Q: The target is a glutaredoxin-like domain (DUF836) from Nitrincola: MLKLELMSTEGCHLCDEAEAVLQLSLPADQVEIDWVDIAYDDALMDQFATRIPVLYCPSTAQALDWPFSPEDVHAFLTSVLEG

The starting binder is an antibody Fv: VH: QVQLKESGPGLVAPSQSLSITCTVSGLSLSKISINWVRQPPGKGLEWLGMIYAKGFITYNSTLKSRLSISKDNSKSQIFLKMNSLQTIDDARYYCVRFNLKEPELKYWGQGTLVTVSA VL: QAVVTQESALTTSPGETVTLTCRSSTGAVTTAHYANWVQEKPDHLFTGLIGATSNRIPGVPARFSGSLIGDKAALTITGAQTEDEAIYFCALYHQLLWVFGGGTKLTVL

Predicted complex (target, then binder):
Amino acid sequence: MLKLELMSTEGCHLCDEAEAVLQLSLPADQVEIDWVDIAYDDALMDQFATRIPVLYCPSTAQALDWPFSPEDVHAFLTSVLEG
Amino acid sequence: QVQLKESGPGLVAPSQSLSITCTVSGLSLSKISINWVRQPPGKGLEWLGMIYAKGFITYNSTLKSRLSISKDNSKSQIFLKMNSLQTIDDARYYCVRFNLKEPELKYWGQGTLVTVSA
Amino acid sequence: QAVVTQESALTTSPGETVTLTCRSSTGAVTTAHYANWVQEKPDHLFTGLIGATSNRIPGVPARFSGSLIGDKAALTITGAQTEDEAIYFCALYHQLLWVFGGGTKLTVL
């Protein structure tokens, strides 16, 4: 199962929009997307605070910054799955 | 010249497991994705699952609990395992090349016939 | 789960143009579905024709073309030949998964 993270925080309207794009773009039974609240982690804040929402793949360290369309999500997955 | 060749057991008893090997020549498995597809007698094609170049695997959602796909890049082999076979699993099983950067179901094996009977 | 629908059978004549279609139950077919067309001939011989909606696979005759028409993927054979009598499957890629259509039996009389 592919594990992805959505870097976000509470009260982030753009993060809600990003989550909606991902829920419509990816199969829930084949890909796991964890919502990550960066406010509780100093290292994540240093890396992502000005960039959220960010779709992140921990196993490859690749990131996709908002805004992203379903097409952008597809291109990101192509890079993660095939390099 | 690219070739894919499936090798399987032919006949399998009900409730037993199936193992099929796809051997690939002319392409590097580290650079391509391979699909498993089956065709039951007199019926159309059913996609079973896919292993991507980097090793990620997706499965047909209705069959996922019974399927396992793996590969050995150094041997240029991809493996399909299916548990708890029944007569509905009678089919010719194929491996098929795919690549997200060139998303074409381009090269097909000849398929291997699997029959589930006592 | 998505359902992909094709005509069950079509009949054409040598030299005529025929179009096969491929519809998804989930909505309009787009380029992101990477529509593929595959030909089946006796005995169980499968050959890829078109990938990524319109990309003719090398070695496939120029009379085969792929496109989107309205909400559907389409395979057009311009100037059908008797050897084009076969079963044609479309496959759609969506959200990391493939779904095949039921196949169209093309008869060339």

Where do they meet?

A: The site combines helical target residues, notably His74, Thr78, Leu81 and Glu82, with the target's Leu2 and its stretch from Leu24 to Gln30. Numbering is sequential along each chain, not by an antibody scheme. All structures and effects on binding here are computed, not measured in a laboratory.

Q: Heavy-chain Tyr52 rests on target Leu81, heavy-chain Thr58 on target Gln30, and heavy-chain Leu100 on target Thr78, Leu81 and Glu82. Is a mutant with phenylalanine in place of Tyr52, isoleucine in place of Thr58 and methionine in place of Leu100 deleterious to binding?

A: No; it is predicted to be advantageous, and becomes the running best. The phenylalanine and isoleucine keep the old partners, while methionine also reaches target His74 and Leu77 and adds a backbone hydrogen bond to His74. Its long, flexible side chain may fit this helix face better, though the three substitutions share the credit.

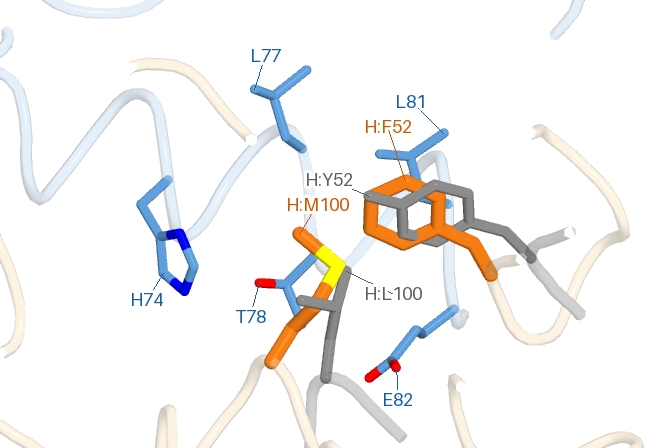
Methionine in place of heavy-chain Leu100 and phenylalanine in place of heavy-chain Tyr52, with old side chains gray, new ones orange, and target residues including His74, Leu77 and Leu81 blue. Dashes in these pictures mark polar contacts in a single prediction; the text follows the consensus of the predictions, so the two can differ.

Q: Heavy-chain Phe56 lies against target Met1, Leu2 and Leu81, and light-chain Tyr93 against target His74. What do isoleucine in place of Phe56 and phenylalanine in place of Tyr93 do to affinity?

A: They raise predicted affinity, and both carry forward. Isoleucine keeps target Leu2 and Leu81, phenylalanine keeps target His74, and light-chain Leu96 gains target Leu81. Apparently neither the heavy-chain ring nor the light-chain hydroxyl is needed.

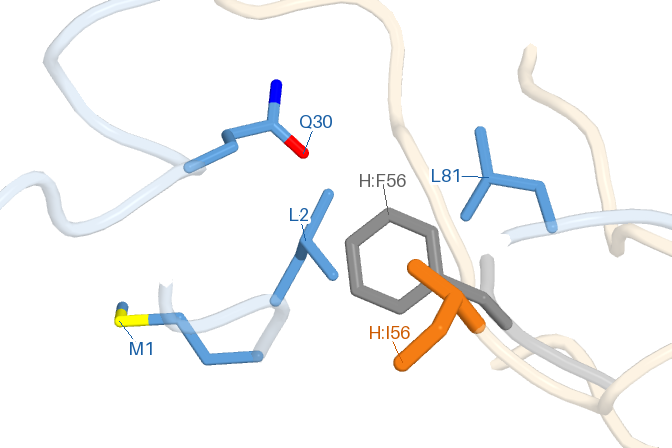
Isoleucine in place of heavy-chain Phe56, near target Met1, Leu2 and Leu81.

Q: Heavy-chain Asn99 grazes target Glu82, while heavy-chain Lys101 contacts target Thr78 and hydrogen-bonds to the target's Gly83 backbone. Do valine in place of Asn99 and serine in place of Lys101 render the binder less effective?

A: No; it is modelled as about equally effective, so the running best stands. Valine remains marginal, and serine gives up the hydrogen bond and most of the packing, suggesting that the lysine's contacts matter little.

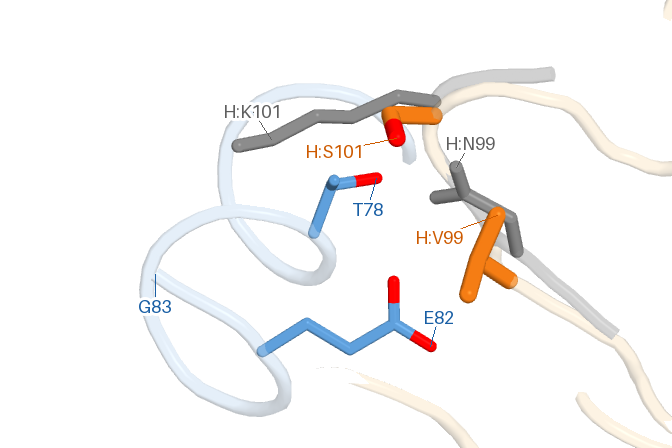
Serine in place of heavy-chain Lys101 and valine in place of heavy-chain Asn99, near target Thr78, Glu82 and Gly83.

Q: Light-chain Ala32 and His94 only brush target Glu71 and Leu24, respectively. What happens if we go with proline in place of Ala32 and phenylalanine in place of His94?

A: Predicted binding improves, and both are kept. Proline settles against target Pro70 and Glu71, while phenylalanine stays peripheral. The proline ring may add contact surface and stiffen its loop, but its effect is not isolated.

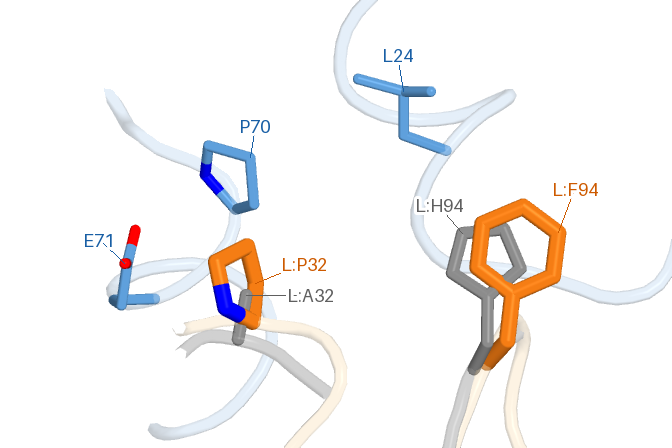
Proline in place of light-chain Ala32 and phenylalanine in place of light-chain His94, near target Leu24, Pro70 and Glu71.

Q: Heavy-chain Asn99 still hardly reaches target Glu82, and light-chain His33 has no lasting target contact. Do isoleucine in place of Asn99 and phenylalanine in place of His33 reduce affinity?

A: No, they are predicted to raise it, and this mutant becomes the running best. Neither residue gains a contact, so the cause is unclear. They may reshape the loops, since heavy-chain Pro103 now meets target His74, and light-chain Thr31 touches target Pro70 and hydrogen-bonds to target Glu71.

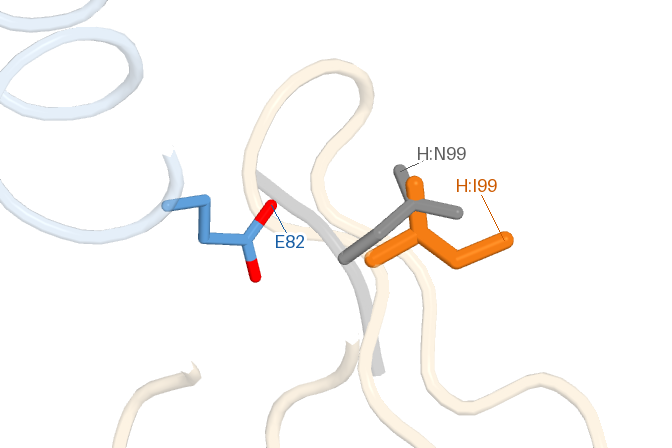
Isoleucine in place of heavy-chain Asn99, near target Glu82.

Q: Heavy-chain Phe52 covers target Leu81, heavy-chain Ala53 touches target Glu82, and heavy-chain Met100 lies along the target helix. Are valine in place of Phe52, glycine in place of Ala53 and leucine in place of Met100 deleterious?

A: Yes, severely so in the prediction. Valine still touches target Leu81, but glycine makes little contact, leucine misses target Leu77, and heavy-chain Lys54 loses its packing against target Leu81 and Glu82. Together, the shorter residues probably loosen the fit around the helix.

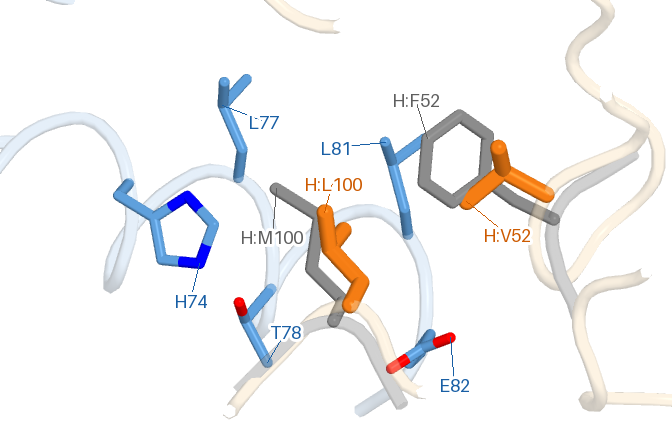
Leucine in place of heavy-chain Met100 and valine in place of heavy-chain Phe52, near target His74, Leu77 and Leu81.

Q: In the running best, heavy-chain Phe52 sits on target Leu81 and light-chain Phe94 skims target Leu24. What do glycine in place of Phe52 and tyrosine in place of Phe94 do to affinity?

A: They lower computed affinity sharply. Tyrosine gains a hydrogen bond to the target's Leu24 backbone, but glycine scarcely reaches target Leu81. Losing that hydrophobic cover is the likelier cause.

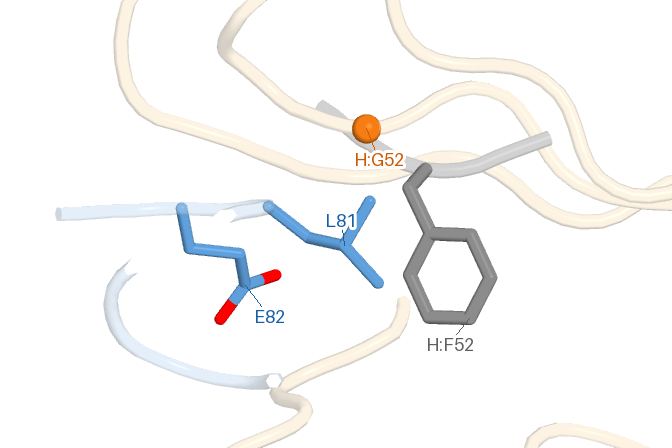
Glycine in place of heavy-chain Phe52, near target Leu81 and Glu82.

Q: Heavy-chain Ser33 hydrogen-bonds to target Glu82, and heavy-chain Ile58 leans on target Gln30. Do glutamate in place of Ser33 and aspartate in place of Ile58 render the binder less effective?

A: Yes, it is predicted to be far less effective. The binder cannot be placed reliably, so its new contacts are unknown. Repulsion is plausible, since the site already carries the target's acidic Glu82 and Asp29.

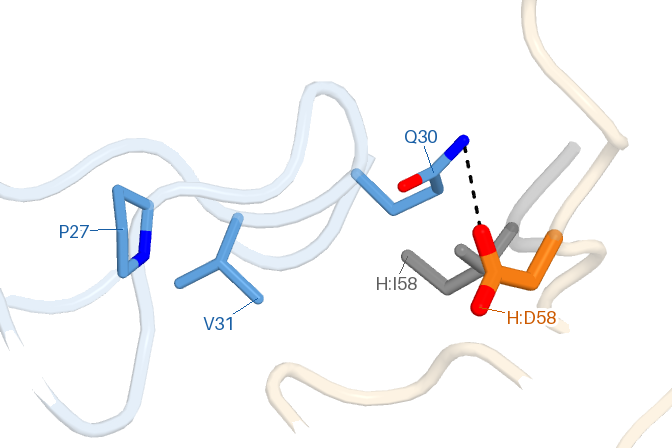
Aspartate in place of heavy-chain Ile58, near target Pro27, Gln30 and Val31.

Q: Heavy-chain Ile56 touches target Leu2 and Leu81, heavy-chain Met100 spans target His74 to Glu82, and light-chain Phe94 grazes target Leu24. What happens with leucine in place of both Ile56 and Met100, plus histidine in place of Phe94?

A: Modelled binding gets weaker. Both leucines keep the same partners, and histidine hydrogen-bonds to the target's Leu24 backbone, although light-chain Thr31 leaves target Pro70. The contacts offer no clear explanation, but two of these substitutions undo parts of earlier improvements.

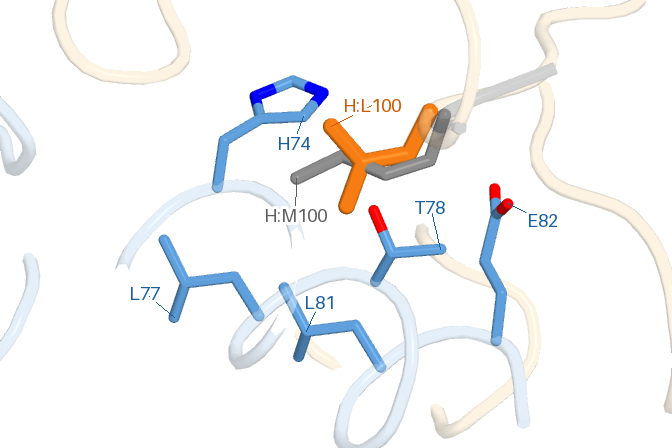
Leucine in place of heavy-chain Met100, near target His74, Leu77 and Leu81.

Q: Heavy-chain Glu102 has no consistent target contact, while light-chain Thr31 touches target Pro70 and hydrogen-bonds to target Glu71. Do serine in place of Glu102 and glutamine in place of Thr31 reduce affinity?

A: No, predicted affinity stays about as it is, and neither is adopted. Serine just brushes target His74, while glutamine loses target Pro70 but keeps the bond to target Glu71. Either polar side chain seems able to serve that acid.

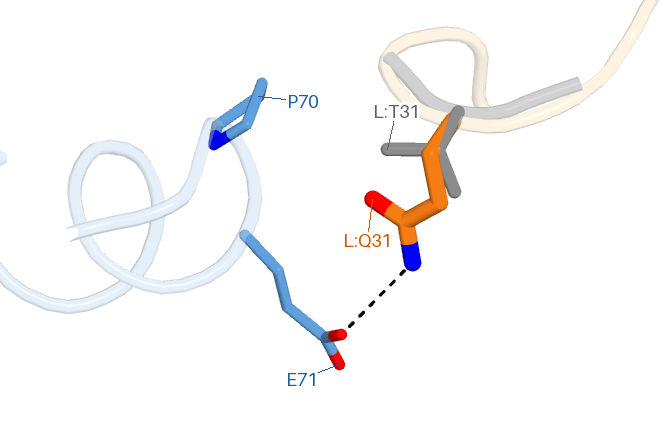
Glutamine in place of light-chain Thr31, near target Pro70 and Glu71.

Q: Heavy-chain Phe52 and Met100 both press against target Leu81, with the methionine extending to target Leu77. Is leucine in place of each deleterious?

A: Yes, it is predicted to be. Both leucines contact target Leu81, but heavy-chain Leu100 falls short of target Leu77. Hydrophobicity alone seems insufficient here; shape and reach probably count too.

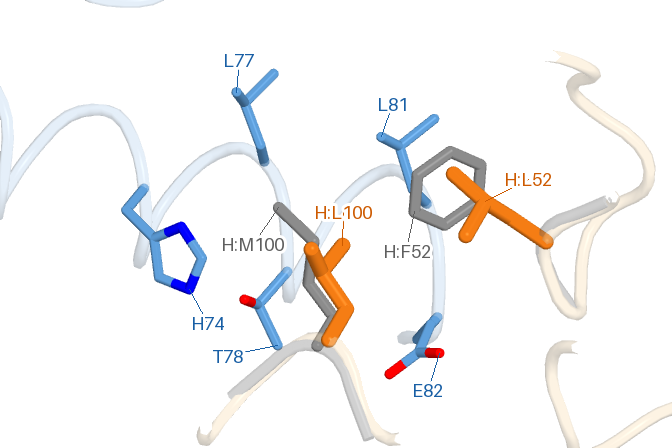
Leucine in place of heavy-chain Met100 and Phe52, near target Leu77, Leu81 and Glu82.

Q: Heavy-chain Ile58 and Pro103 rest on target Gln30 and His74, respectively. What do serine in place of Ile58 and asparagine in place of Pro103 do to affinity?

A: They lower expected affinity greatly. Serine hydrogen-bonds to target Gln30, but asparagine loses touch with the target, and heavy-chain Met100 loses its backbone bond to target His74. Proline may hold that loop in shape, and the serine's bond may be a poor trade for nonpolar packing.

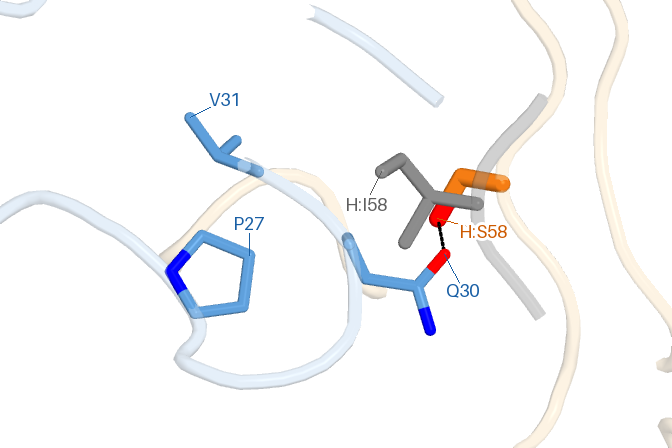
Serine in place of heavy-chain Ile58, near target Pro27, Gln30 and Val31.

Q: Heavy-chain Lys54 lies against target Leu81 and Glu82, bonding backbone to backbone with the former, and heavy-chain Ile58 meets target Gln30. Do arginine in place of Lys54 and leucine in place of Ile58 render the binder less effective?

A: No; it is about equally effective in the model, and the running best stays. Both keep their contacts, as might be expected of similar side chains, though heavy-chain Met100 loses its backbone bond to target Glu82.

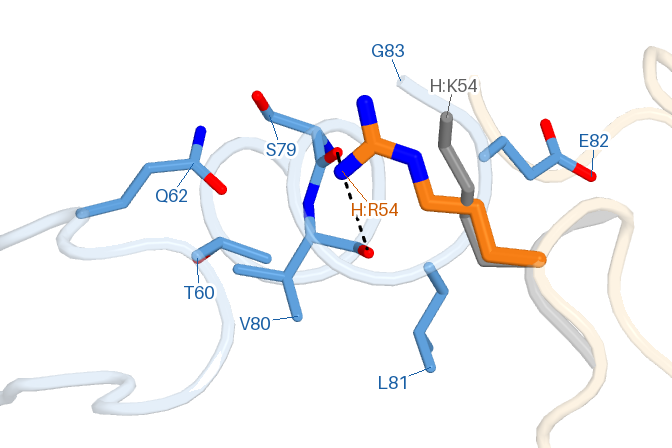
Arginine in place of heavy-chain Lys54, near target Val80, Leu81, Glu82 and Gly83.

Q: Heavy-chain Tyr59 hydrogen-bonds through its backbone to target Gln30, and heavy-chain Phe98 hardly meets target Glu82. What happens with serine in place of Tyr59 and aspartate in place of Phe98?

A: Predicted binding gets much weaker. Contacts at both positions are unchanged and do not explain it. The rings may support the antibody's own structure, or aspartate may be unwelcome near target Glu82.

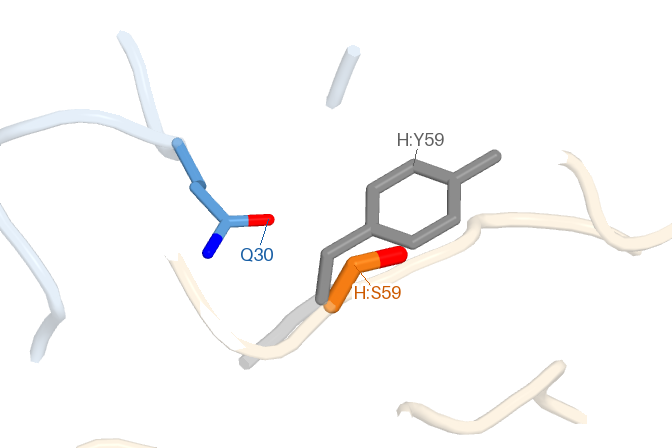
Serine in place of heavy-chain Tyr59, near target Gln30.

Q: With heavy-chain Phe52 on target Leu81 and heavy-chain Tyr59 bonded to target Gln30, do glutamate in place of Phe52 and lysine in place of Tyr59 reduce affinity?

A: Yes, the computed drop is large. Both contacts persist, but heavy-chain Lys54 shifts its hydrogen bond from target Leu81 to target Val80, and heavy-chain Met100 no longer packs against target His74. A charge beside the target's leucine is probably costly, despite a new salt bridge between heavy-chain Lys64 and target Asp29.

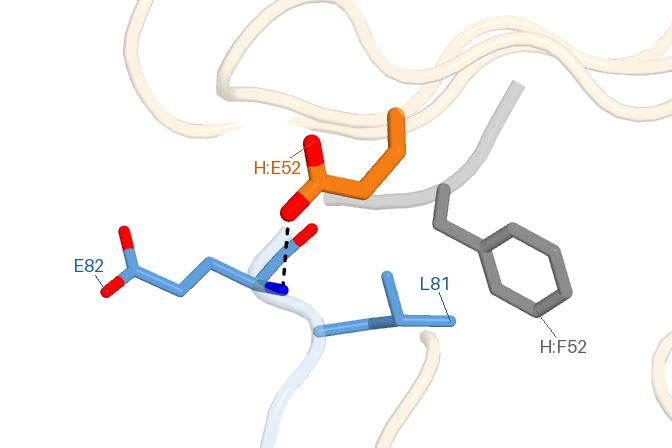
Glutamate in place of heavy-chain Phe52, near target Leu81 and Glu82.

Q: Heavy-chain Ala53 touches target Glu82, and light-chain Pro32 touches target Pro70. Are serine in place of Ala53 and leucine in place of Pro32 deleterious?

A: No, the mutant is predicted to be roughly neutral, and is not kept. Serine hydrogen-bonds to the target's Glu82 backbone and leucine covers target Pro70 and Glu71, but light-chain Thr31 loses its contacts with that pair. Gains and losses may cancel.

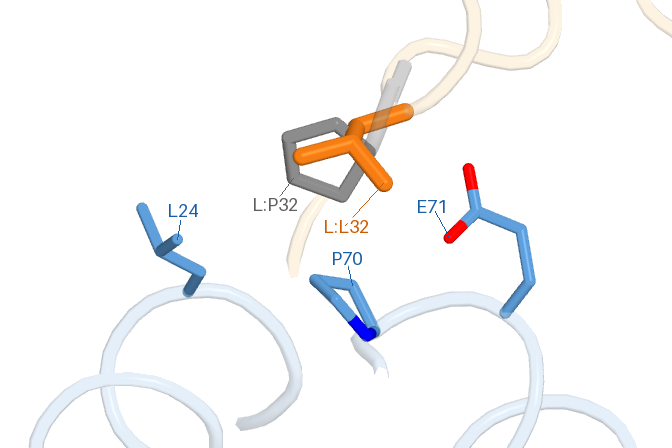
Leucine in place of light-chain Pro32, near target Leu24, Pro70 and Glu71.

Q: Heavy-chain Ser33 and light-chain Thr31 hydrogen-bond to target Glu82 and Glu71, respectively. What do arginine in place of Ser33 and tryptophan in place of Thr31 do to affinity?

A: They lower predicted affinity steeply. Arginine forms a salt bridge with target Glu82, but heavy-chain Met100 loses its backbone bond to that residue. Tryptophan touches target Glu71 without a hydrogen bond and misses target Pro70. The added bulk may disrupt more than the charge pairing repays.

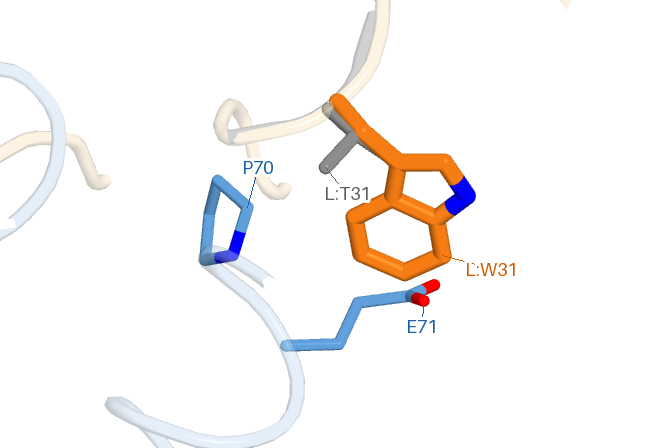
Tryptophan in place of light-chain Thr31, near target Pro70 and Glu71.

Q: Which design comes out best overall?

A: The fifth mutant, predicted to bind far better than the start, with a confidently modelled interface: VH: QVQLKESGPGLVAPSQSLSITCTVSGLSLSKISINWVRQPPGKGLEWLGMIFAKGIIIYNSTLKSRLSISKDNSKSQIFLKMNSLQTIDDARYYCVRFIMKEPELKYWGQGTLVTVSA VL: QAVVTQESALTTSPGETVTLTCRSSTGAVTTPFYANWVQEKPDHLFTGLIGATSNRIPGVPARFSGSLIGDKAALTITGAQTEDEAIYFCALFFQLLWVFGGGTKLTVL

Its substitutions give it heavy-chain Phe52, Ile56, Ile58, Ile99 and Met100, and light-chain Pro32, Phe33, Phe93 and Phe94.

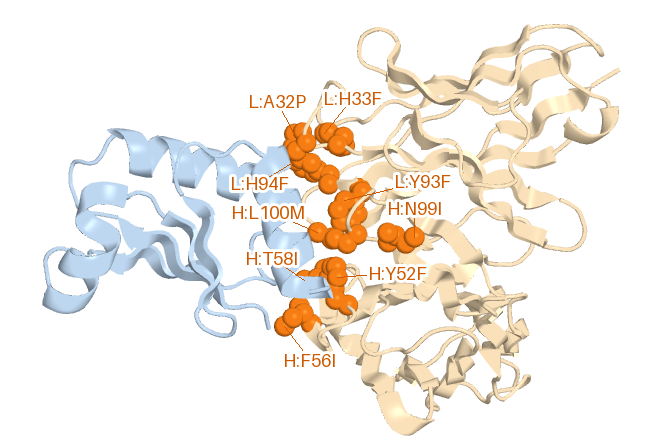
The whole final complex, with the target pale blue, the binder pale orange and side chains that differ from the start as orange spheres.

Q: What does this target want from a binder?

A: The predictions favor close hydrophobic cover of the target helix from His74 to Glu82. Heavy-chain Phe52, Ile56 and Met100 surround target Leu81, with the methionine reaching target Leu77, while heavy-chain Pro103 and light-chain Tyr34 and Phe93 flank target His74. Nearby, heavy-chain position 58 suits isoleucine or leucine against target Gln30, and light-chain Gln95, Leu96 and Leu97 cover target Pro27.

For the target's acids, they favor modest, neutral hydrogen-bond donors: heavy-chain Ser33 for Glu82, and threonine or glutamine at light-chain position 31 for Glu71.

Substitutions always come in groups here, so each preference is an inference. With that caution, the predictions argue against losing the ring at heavy-chain position 52, returning to leucine at heavy-chain position 100, replacing heavy-chain Tyr59, Phe98 or Pro103 with polar residues, adding acids near target Glu82 or Asp29, and putting bulky side chains where the small donors sit.